# Lecture Notes: Mutations at a Two-Helix Interface

The target is a putative restriction endonuclease domain-containing protein from bacteria.

Target sequence: MAAESQCNEAALPYEAGTKGRYTYEDYARLPAGAPYQLIGGELVMAPSPGKRHQKILLKLAIAFERFIENNNSGELFIAPRDVYLAAKETYQPDILFIAGERVEISAEDKVNGAPDLVVEILSPSTAYYDLRKKYKVYEKYGVKEYWIVDPEENSVEVYQLSDGKFVPAARAEGTGVVDSVLLPGFRVKIEDIFKL

Starting binder sequence: MISEEELRYALLKNYEDDLEEIKKRREEGMEVDDIAEELLKENVEFFKKYYAKYGDGPISEESLKEFEEEFRELLKKMIEKEEEERRRR

Folding the sequences together gives this model.
Amino acid sequence: MAAESQCNEAALPYEAGTKGRYTYEDYARLPAGAPYQLIGGELVMAPSPGKRHQKILLKLAIAFERFIENNNSGELFIAPRDVYLAAKETYQPDILFIAGERVEISAEDKVNGAPDLVVEILSPSTAYYDLRKKYKVYEKYGVKEYWIVDPEENSVEVYQLSDGKFVPAARAEGTGVVDSVLLPGFRVKIEDIFKL
Amino acid sequence: MISEEELRYALLKNYEDDLEEIKKRREEGMEVDDIAEELLKENVEFFKKYYAKYGDGPISEESLKEFEEEFRELLKKMIEKEEEERRRR
């Protein structure tokens, strides 16, 4: 019984920033539930979310799920669920939506391609990726609508894909309503998701 | 809270992504010097805004100038490398 070999491979050390040479094959060897994303070929650890991040996620996910069920619009998932975008890009967005006509990309073990809508709720340790690298990759691979939720500002900003580029579609800070373009009729009163 | 060094490293290690952006904007018809200036401004503003939000307070003018000079040198190397590759094609 070679338990130490499995443990060692399953607990591959985080090697931030050296070459970005890890691929999905490397990522897939991590133990189930390991808190990593593969970003630009780097295994990036996601620390346990804080209380506020989790509560915002819960409220927003409930709002999305109610709308999607009522309208039979597609499938909604929350992290952790792998989204495979490229050999060096496997993410776990906070919320992801796949339109009904595209549910074939939603395999049992992972999503094989860009979801139609992604939500990322910023945290200080990982916000850089949501604002830069992941933003560019979501744009490149065709995420149609990208929500950036900022607990520090109590803001929500929505980007829509237009001619291969994200353009601002909606924003509210403090109070107000944000509408989805991809999901007509879906709207969020932002004070409701930030109040707990 | 992010440290100044962590943010500096994160922005400077994007070399390959920045080089791809230079190639993309050049294919869109922009002049290389204009692309470099745009990327410099974008990264300097990102550094300032991000550190003001997640850092230990406002970034000092000295630190911002050091980042700007360091990133400018990196951009020159990216442009030289891209020009060299074009000549070999």

Both the structures and the binding changes below are computed, not measured: they reflect how a structure prediction model judges the interface of each variant.

## Step 1: Leu11→Thr + Tyr54→His

The starting binder is the first parent sequence. Its Leu11, on helix 1, packs against the target's Tyr128. Its Tyr54, on helix 2, packs against the target's Pro124 and Ala127. The two mutations replace a greasy side chain with a small polar one, and a phenol ring with a smaller, more polar ring.

As a result of Leu11→Thr + Tyr54→His, predicted affinity decreases by a large margin, and the parent sequence stays as it is. The model no longer places either new side chain with confidence, so no replacement contacts can be read. Loss of nonpolar surface is a plausible reason, but the pair cannot tell us which mutation matters more.

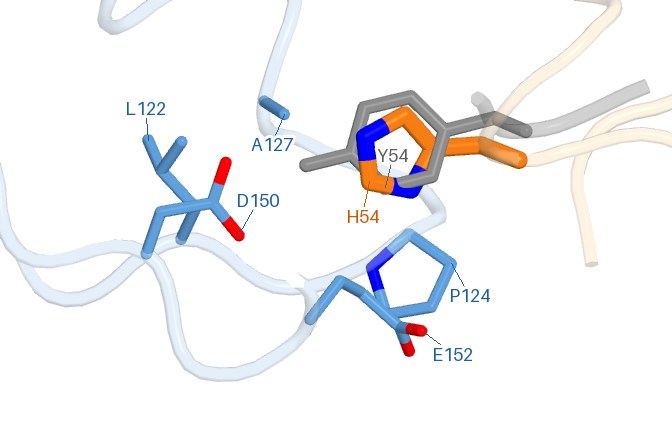
Close-up of the binder's Tyr54→His near target residues Leu122, Pro124, Ala127, Asp150 and Glu152, with the old side chain in gray, the new one in orange and the target's residues in blue. Dashes in these pictures mark polar contacts in a single prediction; a bond that most other predictions lack is treated as absent in the text.

## Step 2: Tyr9→Thr

Tyr9 lies on helix 1 of the binder and makes only slight contact with the target's Thr18. The mutation exchanges a large aromatic side chain for a small polar one.

Following Tyr9→Thr, this binder is predicted to bind the target about as strongly as before, and the parent sequence is kept. Thr9 has no lasting contact with the target. The pose shifts, and the binder's Tyr50 now also hydrogen-bonds to the backbone of the target's Ala127. Since Tyr9 contributes so little contact to begin with, its removal probably costs little.

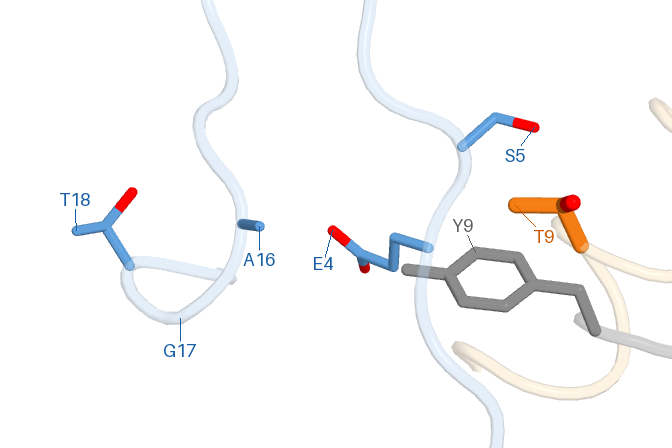
Close-up of the binder's Tyr9→Thr near target residues Glu4, Ser5, Ala16, Gly17 and Thr18.

## Step 3: Asn14→Glu

Asn14, on helix 1 of the binder, hydrogen-bonds to the target's Tyr128. The mutation puts a longer, negatively charged side chain in its place.

Predicted binding with Asn14→Glu improves greatly, and the mutation enters the parent sequence. Glu14 keeps the hydrogen bond to the target's Tyr128, packs against Arg132, and forms salt bridges with Arg132 and Lys136. The pose shifts: the binder's Leu7 now packs on Tyr128, while Lys13 and Asp17 lose their salt bridges to the target's Glu42 and Lys133. The likely reason for the gain is charge, as an acid now faces two basic target residues.

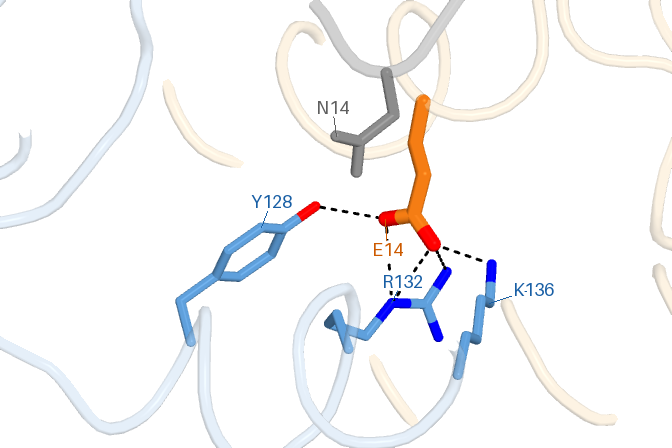
Close-up of the binder's Asn14→Glu near target residues Tyr128, Arg132 and Lys136.

## Step 4: Lys13→Arg + Tyr50→Phe

In the new parent sequence, Lys13 on helix 1 has no lasting contact with the target. Tyr50, on helix 2, packs against the target's Ala127, Tyr128 and Leu131, and its side chain hydrogen-bonds to the backbone of Tyr128. One mutation keeps the positive charge; the other keeps the ring and removes its hydroxyl.

As a result of Lys13→Arg + Tyr50→Phe, predicted affinity increases, and both mutations are carried forward. Arg13 forms a salt bridge with the target's Glu42 and hydrogen-bonds to the backbone of Thr18. Phe50 keeps all three packing contacts but gives up the hydrogen bond. The new charge pairing may help, though the two mutations arrive together and neither can claim the gain.

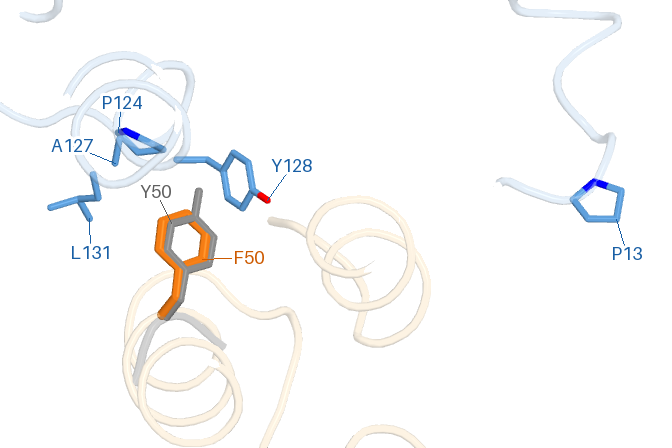
Close-up of the binder's Tyr50→Phe near target residues Pro13, Pro124, Ala127, Tyr128 and Leu131.

## Step 5: Arg13→Gln + Lys53→Ile

Arg13 now holds the contacts with the target's Glu42 and Thr18. Lys53, on helix 2 of the binder, forms salt bridges with the target's Asp150 and Glu153 and packs against Glu152 and Glu153. Both mutations remove a positive charge.

Following Arg13→Gln + Lys53→Ile, this binder is predicted to bind the target far more weakly, and the parent sequence is unchanged. Gln13 makes no lasting contact, and Ile53 only packs against the target's Glu153. The binder's Glu28 also loses its salt bridge with Lys165. Losing positive charge beside acidic target residues is a reasonable explanation, but this pair alone does not divide the blame.

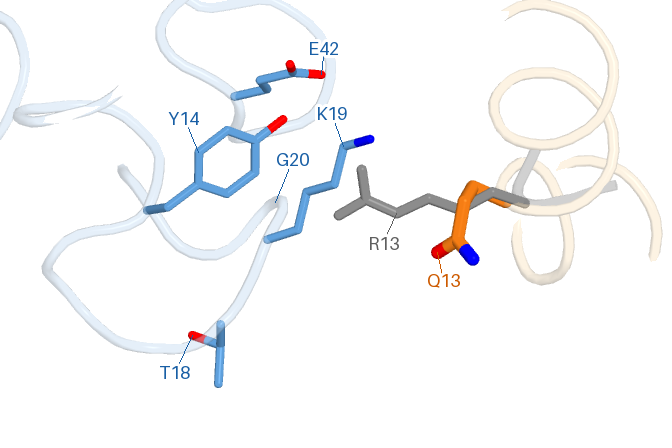
Close-up of the binder's Arg13→Gln near target residues Tyr14, Thr18, Lys19, Gly20 and Glu42.

## Step 6: Met1→Gly

Met1 sits in the loop at the start of the binder and has no lasting contact with the target. The mutation removes its whole side chain.

Predicted binding with Met1→Gly worsens greatly, and the parent sequence stays. Gly1 does not touch the target either, and the only listed change is that the binder's Arg13 now packs against Lys19. The contacts do not explain so large a drop.

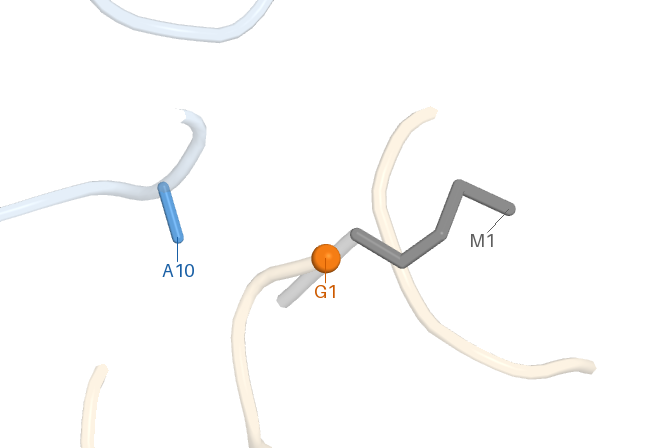
Close-up of the binder's Met1→Gly near target residue Ala10.

## Step 7: Phe50→Asn

Phe50 packs against the target's Ala127, Tyr128 and Leu131 from helix 2 of the binder. The mutation swaps the ring for a small polar amide.

As a result of Phe50→Asn, predicted affinity decreases, and Phe50 remains in the parent sequence. Asn50 keeps only a slight touch on the target's Leu131. Elsewhere, the binder's Tyr9 gains a hydrogen bond to Glu42. The likely reason for the loss is that a small polar group cannot replace an aromatic ring against this largely nonpolar patch.

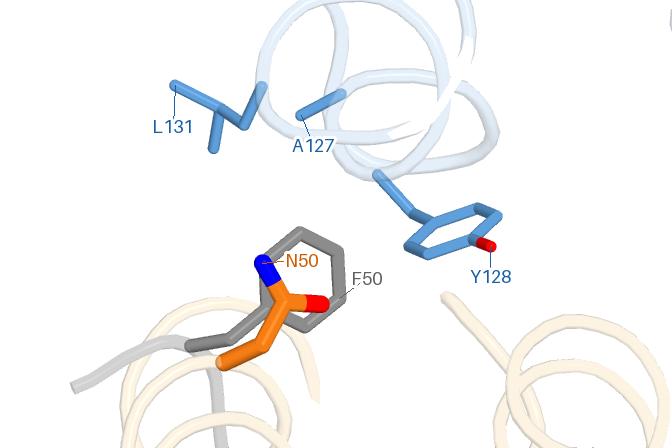
Close-up of the binder's Phe50→Asn near target residues Ala127, Tyr128 and Leu131.

## Step 8: Ala10→Pro + Glu14→Gln

Both residues are on helix 1 of the binder. Ala10 packs against the target's Tyr128 and hydrogen-bonds to it through its own backbone. Glu14 contacts Tyr128 and Arg132 and forms salt bridges with Arg132 and Lys136. The mutations introduce a proline and neutralize an acid.

Following Ala10→Pro + Glu14→Gln, this binder is predicted to bind the target far more weakly, so neither mutation is kept. The model gives no confident placement for either new residue. Proline lacks the backbone hydrogen that helices normally use, and Gln14 lacks the charge, so either could contribute; the pair leaves their shares unknown.

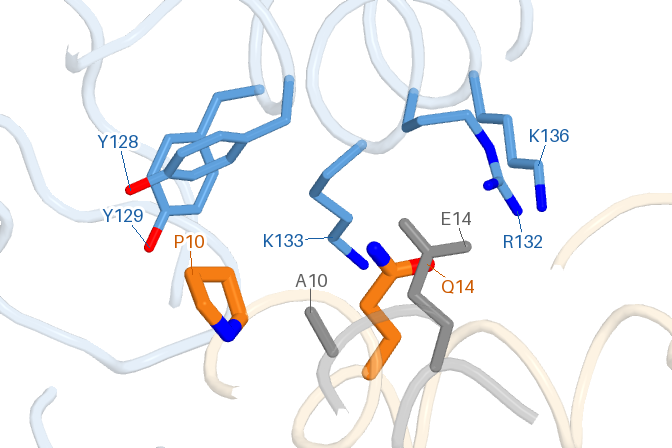
Close-up of the binder's Ala10→Pro + Glu14→Gln near target residues Tyr128, Tyr129, Arg132, Lys133 and Lys136.

## Step 9: Leu12→Glu

Leu12 is on helix 1 of the binder but makes no lasting contact with the target. The mutation replaces a nonpolar side chain with an acid.

Predicted binding with Leu12→Glu worsens, and the parent sequence is retained. Glu12 has no lasting contact either. The binder's Asp17 gains a salt bridge with the target's Lys133, but Glu28 loses its salt bridge with Lys165, Lys53 no longer packs on Glu152, and Arg25 comes close to the like-charged Lys165. These distant changes accompany the loss, but why a mutation at position 12 causes them is unclear.

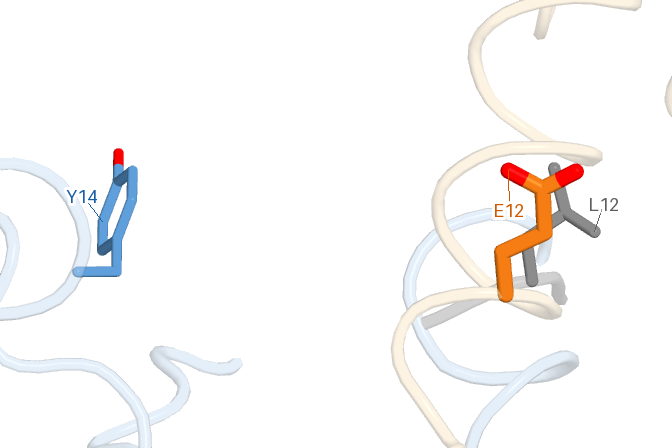
Close-up of the binder's Leu12→Glu near target residue Tyr14.

## Step 10: Arg13→Gln

This mutation, seen earlier in a pair, now stands alone in the same parent sequence. Arg13 forms a salt bridge with the target's Glu42 and hydrogen-bonds to the backbone of Thr18.

As a result of Arg13→Gln, predicted affinity holds at about the same level, and the parent sequence keeps Arg13. Gln13 has no lasting contact with the target, so the contacts of Arg13 appear dispensable here. The comparison also suggests that the large loss in Step 5 depends on Lys53→Ile, alone or in combination.

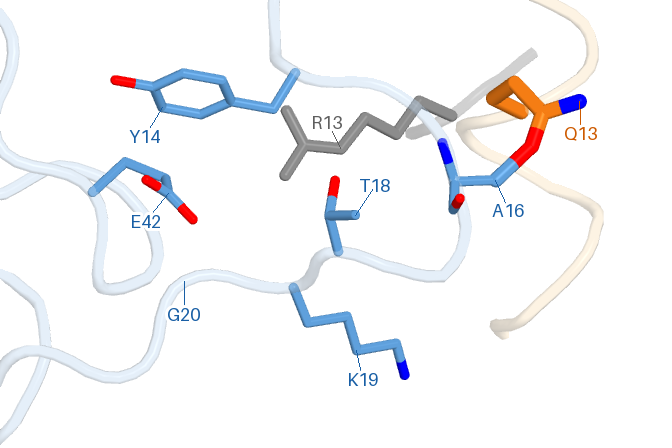
Close-up of the binder's Arg13→Gln near target residues Tyr14, Ala16, Thr18, Lys19, Gly20 and Glu42.

## Step 11: Asp18→Tyr

Asp18, on helix 1 of the binder, has no lasting contact with the target. The mutation exchanges a short acid for a large aromatic side chain with a hydroxyl.

Following Asp18→Tyr, this binder is predicted to bind the target more strongly, and Tyr18 joins the parent sequence. Tyr18 hydrogen-bonds to the target's Arg132. The binder's Asp17 also gains a salt bridge with Lys133, while Glu14 loses the one with Lys136 but keeps that with Arg132. The larger polar side chain probably helps by making a contact that Asp18 does not.

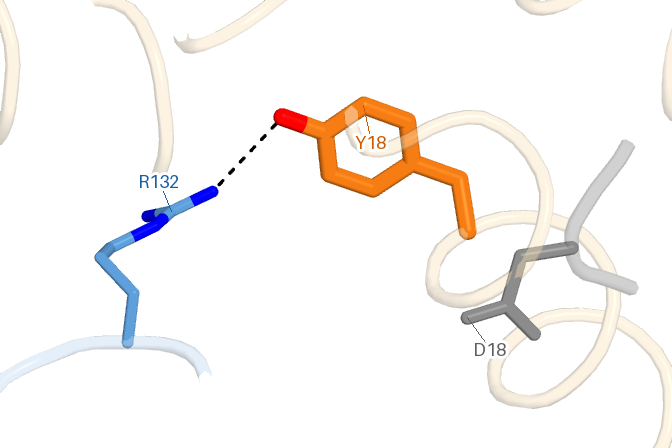
Close-up of the binder's Asp18→Tyr near target residue Arg132, with the old binder laid onto the new pose.

## Step 12: Glu14→Gln + Phe50→Tyr

Glu14 hydrogen-bonds to the target's Tyr128, packs against Tyr128 and Arg132, and forms a salt bridge with Arg132. Phe50 packs against Ala127, Tyr128 and Leu131. One mutation removes a charge; the other restores the hydroxyl of the starting binder.

Predicted binding with Glu14→Gln + Phe50→Tyr worsens greatly, and the parent sequence stays. Gln14 touches the target's Tyr128 and Arg132 only slightly. Tyr50 gains hydrogen bonds to the backbone of Pro124, Ala127 and Tyr128, but the pose shifts and the binder's Leu7, Ala10 and Leu11 lose contacts with Tyr128. Loss of the acid's charge may be part of the reason, but the pair does not isolate it.

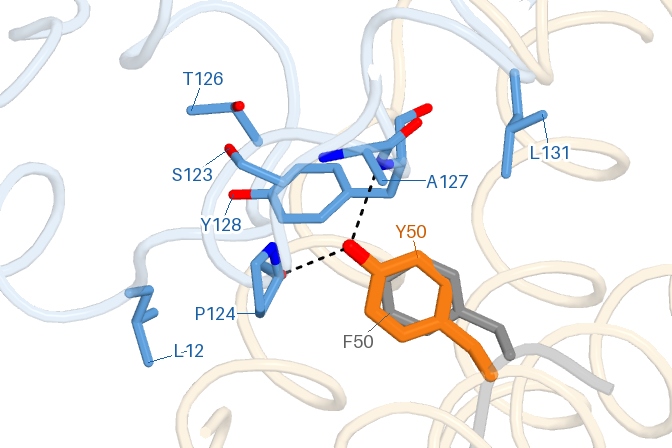
Close-up of the binder's Phe50→Tyr near target residues Leu12, Ser123, Pro124, Thr126, Ala127, Tyr128 and Leu131.

## Step 13: Tyr15→Glu

Tyr15, on helix 1 of the binder, makes only slight contact with the target's Lys19. The mutation replaces the ring with an acid.

As a result of Tyr15→Glu, predicted affinity holds at about the same level, and Tyr15 is kept. Despite its charge, Glu15 forms no lasting contact with Lys19. The binder's Arg13 loses its salt bridge with Glu42, while Lys24 gains a hydrogen bond to the backbone of the target's Gly164. Position 15 probably tolerates change because it contributes little contact.

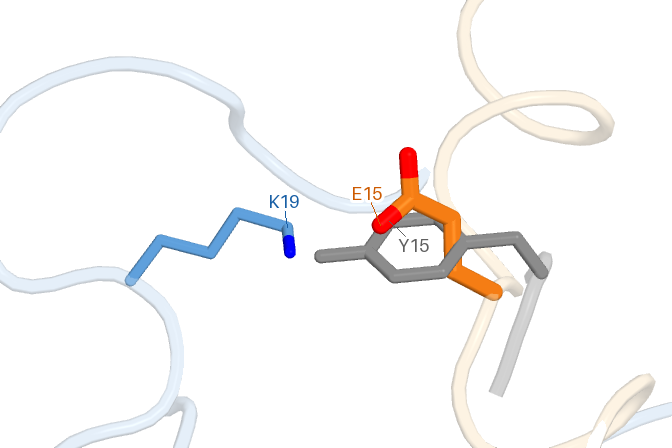
Close-up of the binder's Tyr15→Glu near target residue Lys19.

## Step 14: Glu14→Asp

Glu14 has the same contacts with the target's Tyr128 and Arg132 as in Step 12. This mutation preserves the negative charge but shortens the side chain.

Following Glu14→Asp, this binder is predicted to bind the target more weakly, and Glu14 stays in the parent sequence. Asp14 keeps the hydrogen bond to Tyr128 and the salt bridge with Arg132 but loses the packing against both. The binder's Arg13 also stops packing on Ala16. The shorter side chain is the likely reason: charge alone does not seem to be enough.

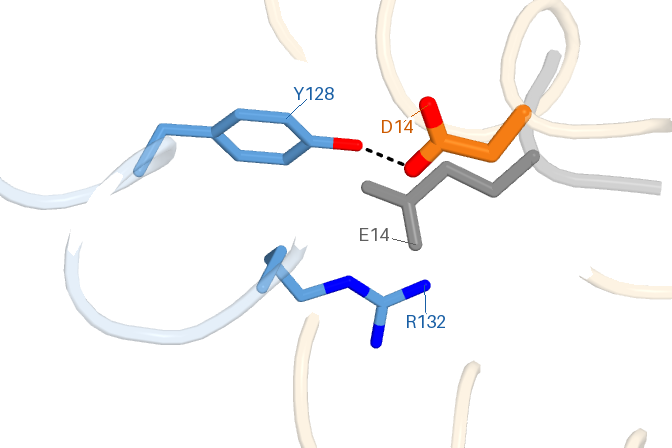
Close-up of the binder's Glu14→Asp near target residues Tyr128 and Arg132.

## Step 15: Arg13→Glu

In the current parent sequence, Arg13 packs against the target's Ala16 and forms a salt bridge with Glu42. The mutation reverses its charge.

Predicted binding with Arg13→Glu worsens, and Arg13 is retained. Glu13 packs against the target's Ala16 and Gly17. Elsewhere, the binder's Glu14 loses its packing on Arg132, and Asp17 and Glu28 lose their salt bridges with Lys133 and Lys165. Repulsion between the new acid and the target's Glu42 is a likely reason, consistent with neutral Gln13 being tolerated.

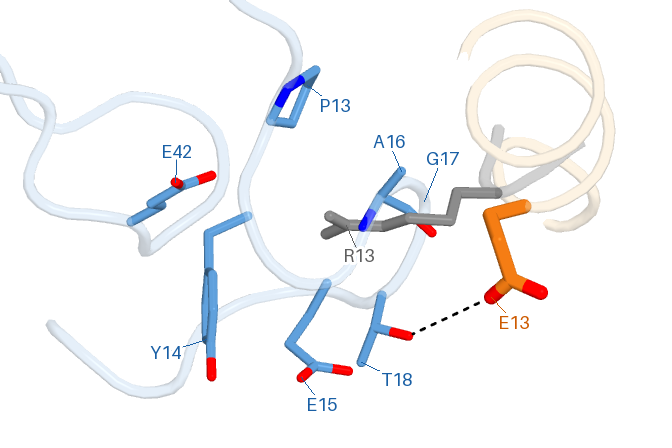
Close-up of the binder's Arg13→Glu near target residues Pro13, Tyr14, Glu15, Ala16, Gly17, Thr18 and Glu42.

## Step 16: Ala10→Leu + Glu14→Tyr

Ala10 packs against the target's Tyr128 and hydrogen-bonds to it through its backbone. Glu14 holds its contacts with Tyr128 and Arg132. Both mutations add bulk, and the second also removes the acid.

As a result of Ala10→Leu + Glu14→Tyr, predicted affinity decreases, and neither mutation is carried forward. Leu10 keeps Ala10's contacts and adds packing on the target's Tyr129. Tyr14 packs on Tyr128, Tyr129 and Lys133 and hydrogen-bonds to Glu42, but the salt bridge with Arg132 is gone. The pose also shifts. Losing that charge pairing may outweigh the added packing, though the pair cannot settle it.

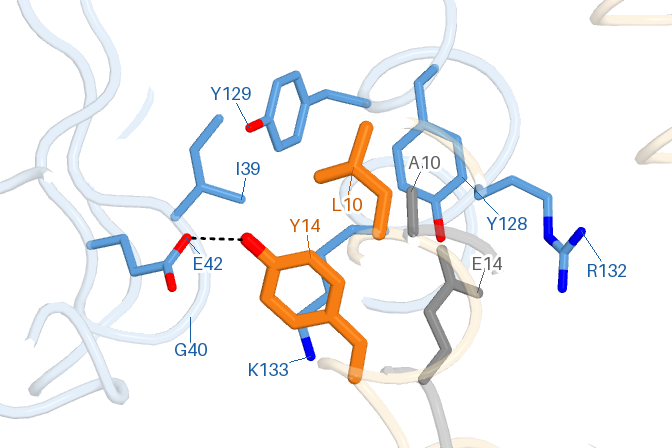
Close-up of the binder's Ala10→Leu + Glu14→Tyr near target residues Ile39, Gly40, Glu42, Tyr128, Tyr129, Arg132 and Lys133.

## The final design

The best design is the last parent sequence, which carries Lys13→Arg, Asn14→Glu, Asp18→Tyr and Tyr50→Phe. It is predicted to bind far more strongly than the starting binder.

Final binder sequence: MISEEELRYALLREYEDYLEEIKKRREEGMEVDDIAEELLKENVEFFKKFYAKYGDGPISEESLKEFEEEFRELLKKMIEKEEEERRRR

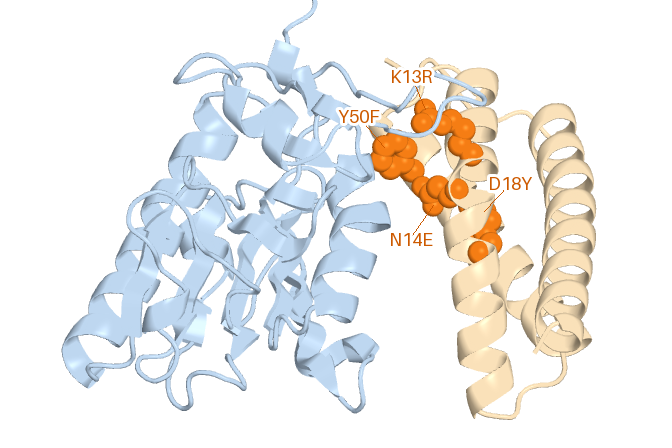
The whole final complex, with the target in pale blue, the binder in pale orange, and the side chains that differ from the start as orange spheres.

## What this target wants from a binder

The predictions favor a helix 1 that brings acid to the target's basic residues. Position 14 is the clearest case: glutamate is best there, combining charge with enough length to pack on Tyr128 and Arg132. Aspartate alone is weaker, and glutamine and tyrosine appear only in weaker pairs. Position 18 favors tyrosine, which reaches Arg132. The binder's Asp17, Glu21 and Glu28 pair with Lys133, Lys136 and Lys165 in the final model, but they are never mutated here.

On helix 2, position 50 calls for an aromatic ring against Ala127, Tyr128 and Leu131; asparagine is weaker. Whether phenylalanine beats tyrosine is unresolved, because that swap always comes with another mutation. Lysine at position 53 suits the acidic Asp150 and Glu153, and the evidence against isoleucine is strong but indirect. Leu11 and Tyr54 are best kept nonpolar and aromatic, with the caution that they are only tested together.

Position 13 accepts arginine or glutamine, but an acid near the target's Glu42 is best avoided. Positions 9 and 15 tolerate the single changes tried. Met1 and Leu12 are better left alone, even though neither touches the target and the contacts do not show why they matter.